The starting design was an antibody Fv, modelled against the helices and connecting loops of a HEAT repeat domain-containing protein from Chloroflexota. All structures and binding outcomes described here were computed, not measured.

Target sequence: MMTDNVNKLEYLLKQLNHVITSMRYSAARALGEYGDPAAIEPLLQTLKNDPVPAVRDAARIALLELGVDPTFAD

Starting design, numbered sequentially along each chain: VH: EVQLVQSGAEVKKPGDSLKISCKGSGYTSTKFWIGWVRQKPGKGLEWMGIIHTNNGDTRYSPSSLGQVSISVDKSISTAYLQWSSLKASDTAMYYCARLQYVVVGGVVLPGLAYWGQGTLVTVSS VL: QSVLTQPPSVSAAPGQKVTISCSGSNSIIEDNSVSWYQQLPETAPKLLIYEKGVRASGIPDRFSGSKSGTSATLGITGLQTGDEADYYCGTHYDYGLTTVFGTGTKVTVL

Computed backbone of the complex, before any changes:
Amino acid sequence: MMTDNVNKLEYLLKQLNHVITSMRYSAARALGEYGDPAAIEPLLQTLKNDPVPAVRDAARIALLELGVDPTFAD
Amino acid sequence: EVQLVQSGAEVKKPGDSLKISCKGSGYTSTKFWIGWVRQKPGKGLEWMGIIHTNNGDTRYSPSSLGQVSISVDKSISTAYLQWSSLKASDTAMYYCARLQYVVVGGVVLPGLAYWGQGTLVTVSS
Amino acid sequence: QSVLTQPPSVSAAPGQKVTISCSGSNSIIEDNSVSWYQQLPETAPKLLIYEKGVRASGIPDRFSGSKSGTSATLGITGLQTGDEADYYCGTHYDYGLTTVFGTGTKVTVL
């Protein structure tokens, strides 16, 4: 169980940096669904830096799902 | 707005089983971390554990491990706190609370930002 | 065993300032996020202040928080009768997935 969770988290975090846009989008949404707060800092980087607006929006949604207060956006 | 609604007060006898609930709702997500906090009469707050309402990942305080069970029904975003055999010392107010984060200057700050109204559990012989 | 020690009570007249300490081991206070909670009589606790003095939404600026070494401090200026409550510090470990509360401080307004 815990080993499977670590592997899943690590996989999704790696996909946040995938060269293919749809993979980054799907990873961001999956991280929000997964619920591990270790994804918050990586998703903040995606929100700030991803060149594609749809991926940035996916990161924003994921951050809300993880419990980040939207009024503190950087 | 995030809301946490807990089940009603309970009056029980030693040895009884009990399951109390905390249902979360909010316009942005029904998947969140819900903690359980106990307050015995006249005493302070005692963190018991936490669970994610979607994936079921659970953590217990040392004093709660093996004494209570925390569970979730993810289809209704509801967390539960459960005893198989209540003791008089379990008499307390039980709160659930939702974990939230604020980000300031890139730093992630956690807090128990939303609290249920409490469930009073009275165990008397 | 993690213990966060607070004074059992503090008191002051309306308009004055009170401070509440929260003391623990270096690793408890320095290495983890410390927040503060208010519990008004017969109500659920309410988050006042996140780490580094960041106030929760709707909390007036007369509530302040700081942290130094093995201690965290809640300050309340302009004390009002509505501030009479119990106050708890809380340390949050592992992104808040583990929390330890302080022993609690009753604030009495004279």
């Amino acid at each position: 169980m815990m080993t499977d969770n670590v592997n899943k988290l690590e996989y999704l975090l790696k996909q946040l940096n995938h060269v293919i846009t749809s993979m980054r989008y799907s990873a961001a949404r999956a991280l929000g669904e997964y619920g591990d707060p270790a994804a918050i800092e990586p998703l903040l980087q995606t929100l700030k830096n991803d060149p594609v607006p749809a991926v940035r929006d996916a990161a924003r949604i994921a951050l809300l799902e993880l419990g980040v207060d939207p009024t503190f956006a950087d | 707005e995030v809301q946490l609604v807990q089940s009603g007060a309970e009056v029980k006898k030693p040895g009884d089983s009990l399951k109390i609930s905390c249902k979360g709702s909010g316009y942005t997500s029904t998947k969140f971390w819900i903690g359980w906090v106990r307050q015995k009469p006249g005493k302070g707050l005692e963190w018991m554990g936490i669970i994610h309402t979607n994936n079921g990942d659970t953590r217990y305080s040392p004093s709660s491990l093996g004494q209570v069970s925390i569970s979730v029904d993810k289809s209704i975003s509801t967390a539960y706190l459960q005893w198989s055999s209540l003791k008089a010392s379990d008499t307390a107010m039980y709160y659930c609370a939702r974990l939230q984060y604020v980000v300031v200057g890139g730093v992630v700050l956690p807090g128990l930002a939303y609290w249920g109204q409490g469930t009073l559990v009275t165990v008397s012989s | 065993q993690s213990v966060l020690t607070q004074p059992p009570s503090v008191s002051a007249a309306p308009g004055q300032k009170v401070t509440i300490s929260c003391s623990g081991s270096n690793s408890i206070i320095e290495d983890n996020s410390v927040s503060w909670y208010q519990q008004l009589p017969e109500t659920a606790p309410k988050l006042l202040i996140y780490e580094k003095g960041v106030r929760a939404s709707g909390i007036p600026d007369r509530f302040s928080g700081s942290k130094s070494g093995t201690s965290a401090t809640l300050g309340i200026t302009g004390l009002q009768t509505g501030d009479e409550a119990d106050y708890y510090c809380g340390t949050h470990y592992d992104y808040g997935l583990t929390t330890v509360f302080g022993t609690g401080t009753k604030v009495t307004v004279l």

In CDR-H3, VH Tyr101 lay against target Pro37, Ile40, Gly67 and Val68, while its backbone hydrogen-bonded to those of Gly67 and Asp69. Nearby, VH Val102, Val103 and Val108 extended the packing. VH Lys31 formed a salt bridge with target Glu33, and VH Trp33, Asn54 and Asn55 hydrogen-bonded to the target backbone from Glu33 to Gly35. VL Tyr95 and Leu97 met target Pro37, and VL Val54 met Phe72. This design was the initial lead.

## VH Y101M

VH Y101M pushed predicted binding downward. Methionine kept the backbone hydrogen bonds and the contacts with target Pro37 and Ile40, but stopped packing against Gly67 and Val68. A flexible chain probably filled the space between helix and loop less well than a broad ring.

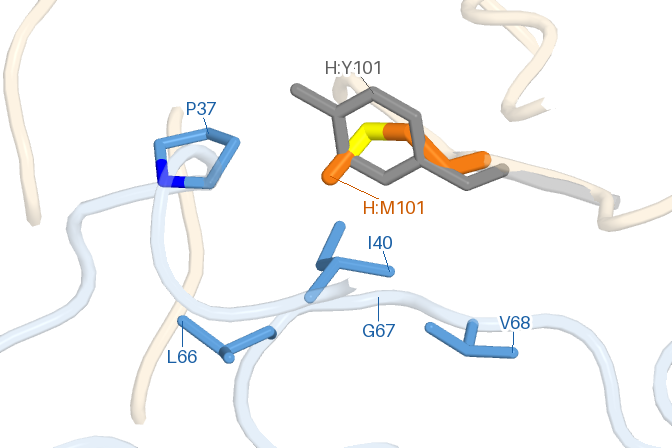
VH Y101M, with the old side chain gray, the new one orange, and target Pro37, Ile40 and Leu66 to Val68 blue. The close-ups each come from a single predicted structure, whose polar contacts are dashed; the text goes by what most predictions agree on, which may be fewer bonds.

## VH V102P

VH V102P was predicted to weaken binding greatly. Valine had rested against target Asp69 and Phe72, whereas the variant could not be placed reliably. Proline restricts the backbone and lacks an amide hydrogen, so it may have disrupted the neighbouring backbone pairing.

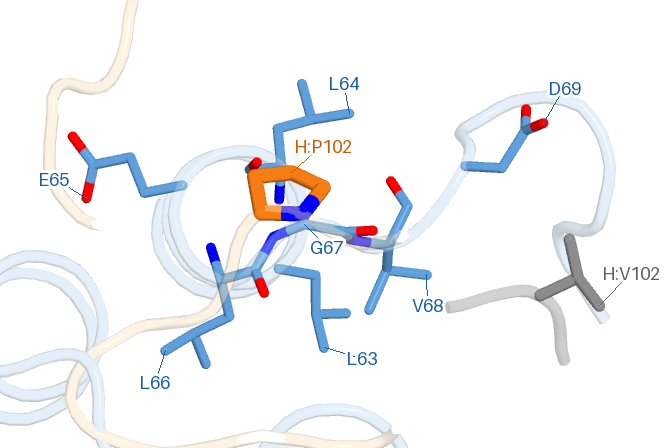
VH V102P, superimposed on the earlier pose, beside target Leu63 to Asp69.

## VH Y101Q

With VH Y101Q, modelled binding weakened sharply. Glutamine preserved the backbone hydrogen bonds and the packing against target Ile40, Gly67 and Val68, but lost Pro37. Its polar amide was probably a poor match for this largely nonpolar patch.

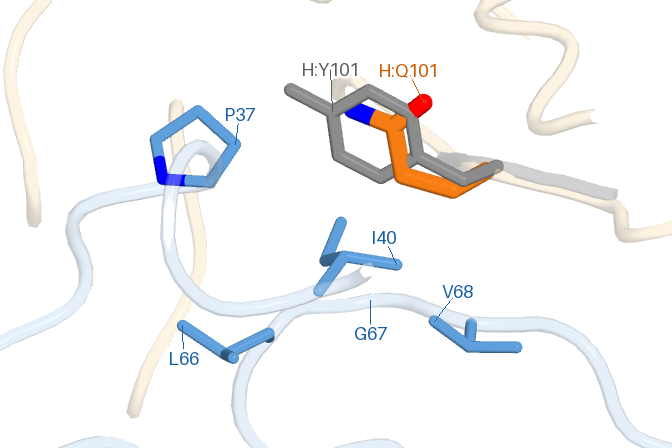
VH Y101Q among target Pro37, Ile40, Gly67 and Val68.

## VH G106D

VH G106D moved predicted binding essentially nowhere, and was not kept. This CDR-H3 position exchanged a backbone hydrogen bond to target Asp74 for a salt bridge with Lys48, while VH Val102 and VL Val54 lost contact with target Phe72. The gain and losses may have cancelled.

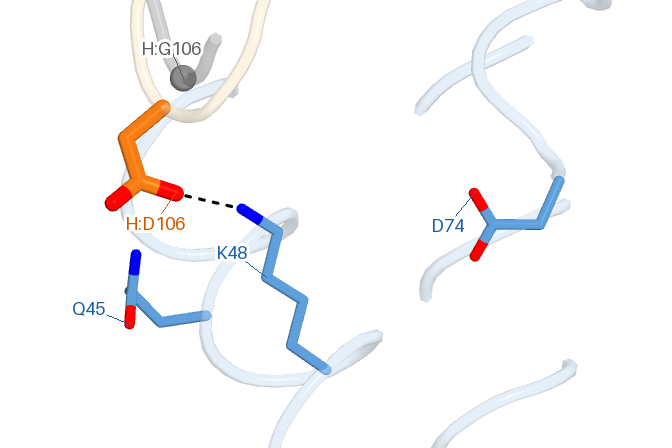
VH G106D with target Gln45, Lys48 and Asp74.

## VH G105R

In the computational screen, VH G105R left binding about unchanged. Glycine in CDR-H3 had only grazed target Asp74, and arginine hydrogen-bonded to it through the backbone. The added charge formed no salt bridge, perhaps explaining the lack of benefit, and the current lead stood.

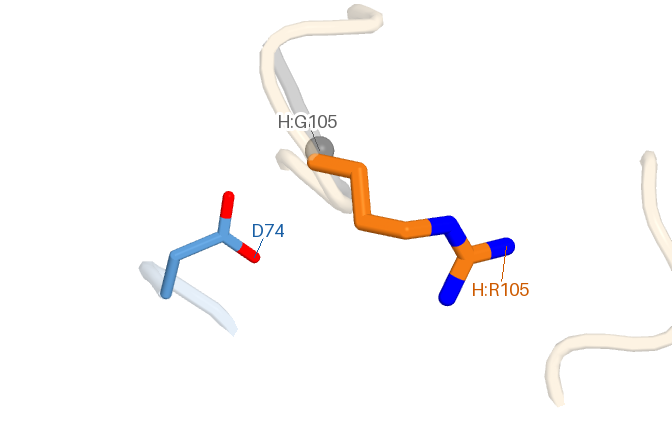
VH G105R beside target Asp74.

## VH V102T + VL L97D

With VH V102T + VL L97D, predicted binding fell steeply. The valine had contacted target Asp69 and Phe72, and the CDR-L3 leucine Pro37, but the variant had no dependable binding geometry. Both changes made nonpolar contacts polar, and one added negative charge near an acidic surface. Either could have been responsible.

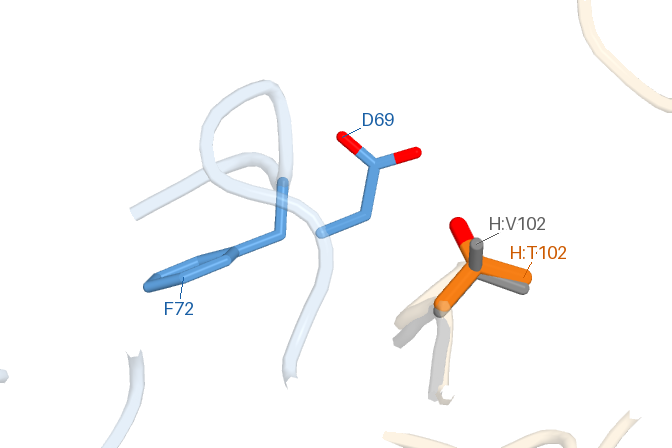
VH V102T with target Asp69 and Phe72.

## VH V104I

VH V104I made essentially no difference to computed binding, and was not retained. Both side chains merely brushed target Phe72, suggesting that this CDR-H3 position was too peripheral for extra bulk to matter. A new hydrogen bond from VL Tyr95 to target Glu41 brought no evident advantage.

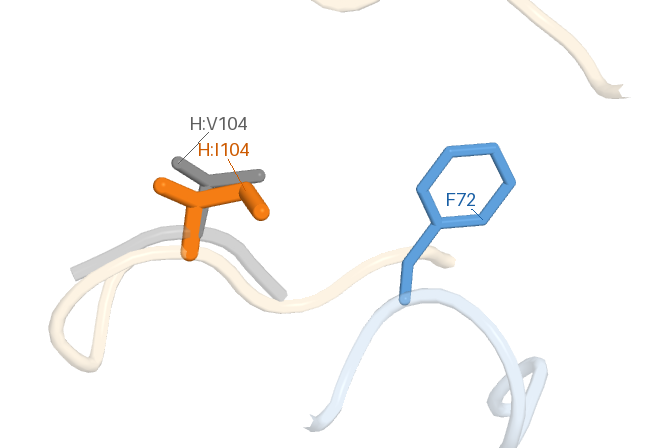
VH V104I near target Phe72.

## VH G106P + VL L97S

VH G106P + VL L97S was predicted to weaken binding. Proline gave up the hydrogen bond to target Asp74 and only skimmed Glu41, while serine lost leucine's contact with Pro37. Elsewhere, VH His52 replaced VH Trp33 in hydrogen-bonding to target Gly35, VL Tyr95 gained a bond to Glu41, and VL Val54 left Phe72. Lost packing may have outweighed the gains, although the two changes could not be separated.

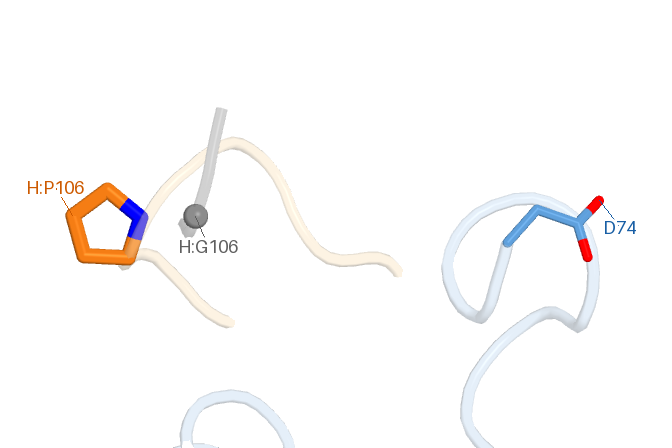
VH G106P with target Asp74.

## VH Y101L + VH V103F

With VH Y101L + VH V103F, expected binding dropped markedly. Tyrosine had spanned the target patch from Pro37 to Val68, and valine had met helical Leu44. No trustworthy pose emerged to show whether removing one ring, adding another, or both caused the decline.

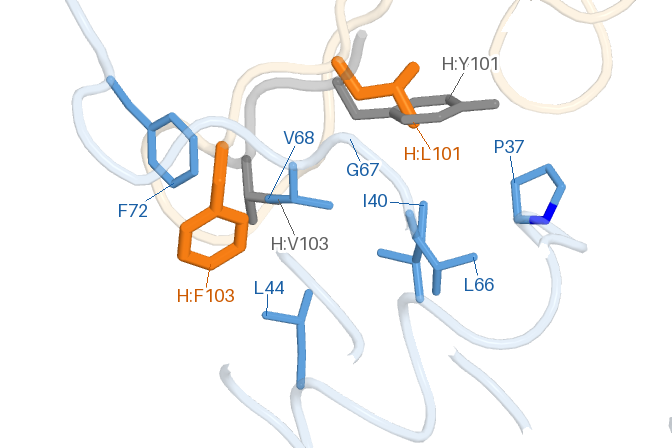
VH Y101L + VH V103F with target Pro37, Ile40, Leu44, Val68 and Phe72.

## VL L97W

VL L97W lowered predicted binding. Tryptophan retained target Pro37 and also reached Asp36, but VH Trp33 lost its packing against Pro37 and VH Val102 against Asp69. The bulky indole may have gained its contact by unsettling the rest of the interface.

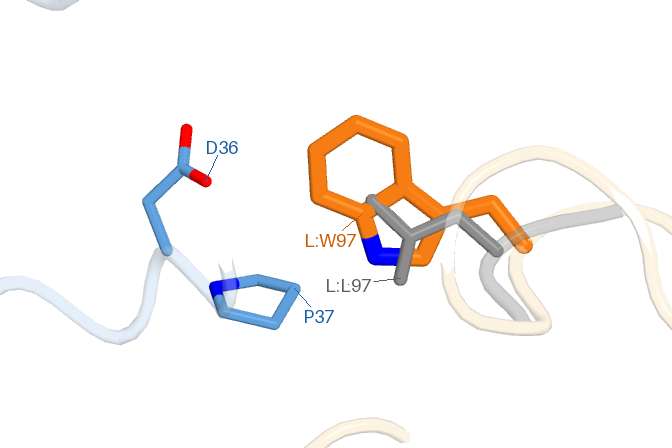
VL L97W beside target Asp36 and Pro37.

## VH Y101H

VH Y101H was predicted to weaken binding severely. Histidine kept the backbone pairing and the contacts with target Pro37, Ile40 and Val68, but no longer packed against Gly67. VH Asn54 also lost its hydrogen bond to target Glu33. Aromaticity alone thus seemed insufficient when the ring was smaller and more polar.

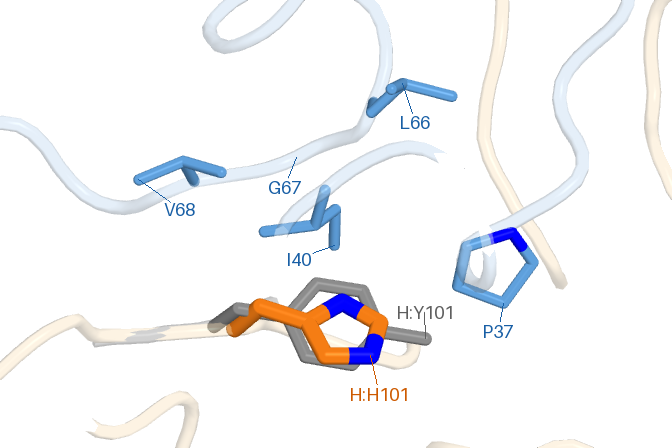
VH Y101H among target Pro37, Ile40, Gly67 and Val68.

## VH Y101E + VL L97F

With VH Y101E + VL L97F, modelled binding became far weaker. Both original residues had touched target Pro37, and the variant's placement was too uncertain to assign contacts. A carboxylate would plausibly be costly on a nonpolar patch flanked by acidic residues, though the phenylalanine may also have contributed.

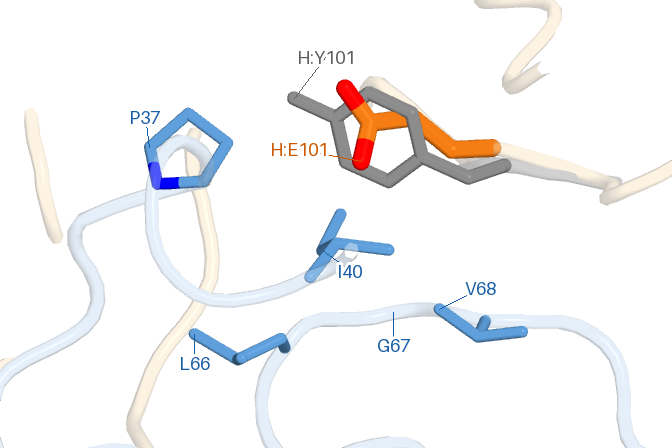
VH Y101E, overlaid on the earlier pose, with target Pro37, Ile40, Gly67 and Val68.

## VH Y101L + VH G106S

VH Y101L + VH G106S drove predicted binding far downward. Leucine held the backbone pairing but lost target Pro37, and serine lost the bond to Asp74 without finding a stable partner. VH Trp33, VH Val108 and VL Tyr95 ceased packing against target Pro37, Ile40 and Ala38, respectively, although VH Lys31 gained Glu65. Together, the changes appeared to loosen the hold on the helix bearing Pro37.

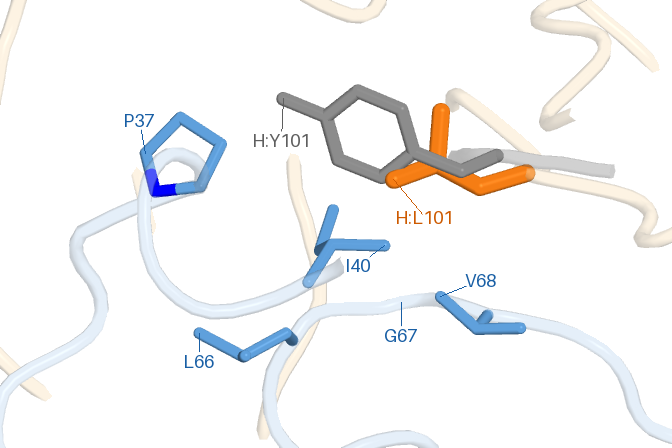
VH Y101L with target Pro37, Ile40, Gly67 and Val68.

## VH Q100I

VH Q100I was predicted to strengthen binding, and this design became the current lead. Glutamine in CDR-H3 had packed against target Gly67, whereas isoleucine made only glancing contact with Gly67 and Asp69. VH His52 also lost its packing against target Gly35, and VH Val102 against Asp69. These contacts did not explain the improvement.

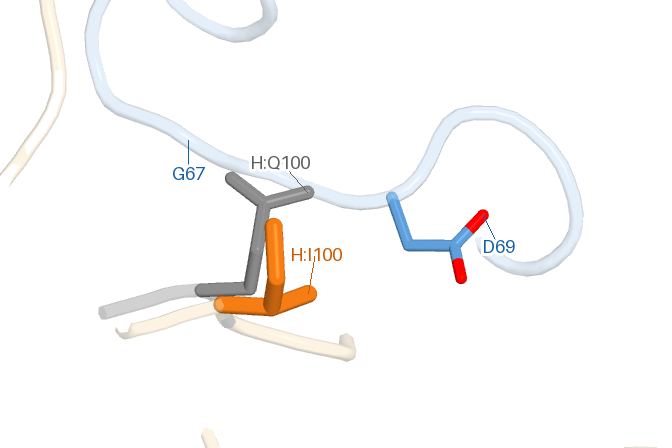
VH Q100I beside target Gly67 and Asp69.

## VH Y101W + VL V54R

With VH Y101W + VL V54R added to the current lead, predicted binding improved, and both changes were kept. Tryptophan reproduced tyrosine's packing and backbone hydrogen bonds. In CDR-L2, valine had scarcely reached target Phe72, whereas arginine formed a salt bridge with Asp69 and a hydrogen bond to Thr71.

The pose shifted, restoring the contacts of VH His52 with target Gly35 and VH Val102 with Asp69, but bringing VH Asp57 near the like-charged target Asp36. The broader ring and the complementary charge were both plausible contributors, and neither was tested alone.

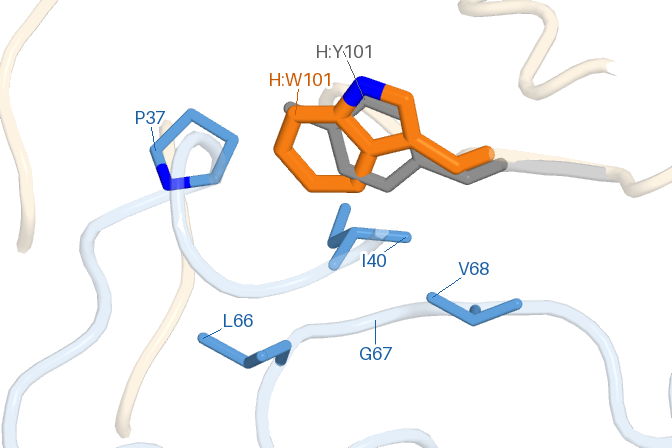
VH Y101W among target Pro37, Ile40, Gly67 and Val68.

## The resulting design and the target's preferences

The best design overall carried VH Q100I + VH Y101W + VL V54R. It was predicted to bind better than the starting design, and its interface was modelled with confidence.

Final sequence: VH: EVQLVQSGAEVKKPGDSLKISCKGSGYTSTKFWIGWVRQKPGKGLEWMGIIHTNNGDTRYSPSSLGQVSISVDKSISTAYLQWSSLKASDTAMYYCARLIWVVVGGVVLPGLAYWGQGTLVTVSS VL: QSVLTQPPSVSAAPGQKVTISCSGSNSIIEDNSVSWYQQLPETAPKLLIYEKGRRASGIPDRFSGSKSGTSATLGITGLQTGDEADYYCGTHYDYGLTTVFGTGTKVTVL

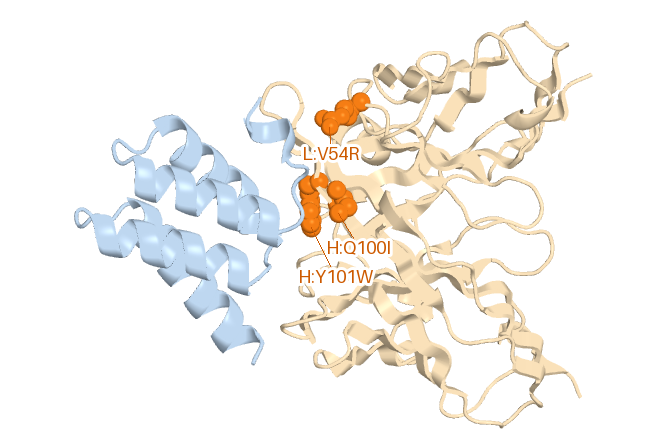
The whole final complex, with the target pale blue, the binder pale orange and the changed side chains as orange spheres.

The predictions favored a large aromatic residue, tyrosine or tryptophan, at VH 101, covering target Pro37, Ile40, Gly67 and Val68 while pairing with the backbone of Gly67 and Asp69. They preferred isoleucine to glutamine at VH 100 and, alongside the tryptophan, arginine at VL 54 facing target Asp69. Valines at VH 102, 103 and 108, together with VH Trp33, VL Tyr95 and VL Leu97, supplied the surrounding packing, and VH Lys31 paired with target Glu33.

The predictions argued against smaller or more polar residues at VH 101, proline at VH 102 and tryptophan at VL 97. Polar replacements at the latter two positions also fared poorly, though only tested in combinations. Single changes at VH 104 to 106 offered no clear predicted benefit, even when they added a hydrogen bond or salt bridge.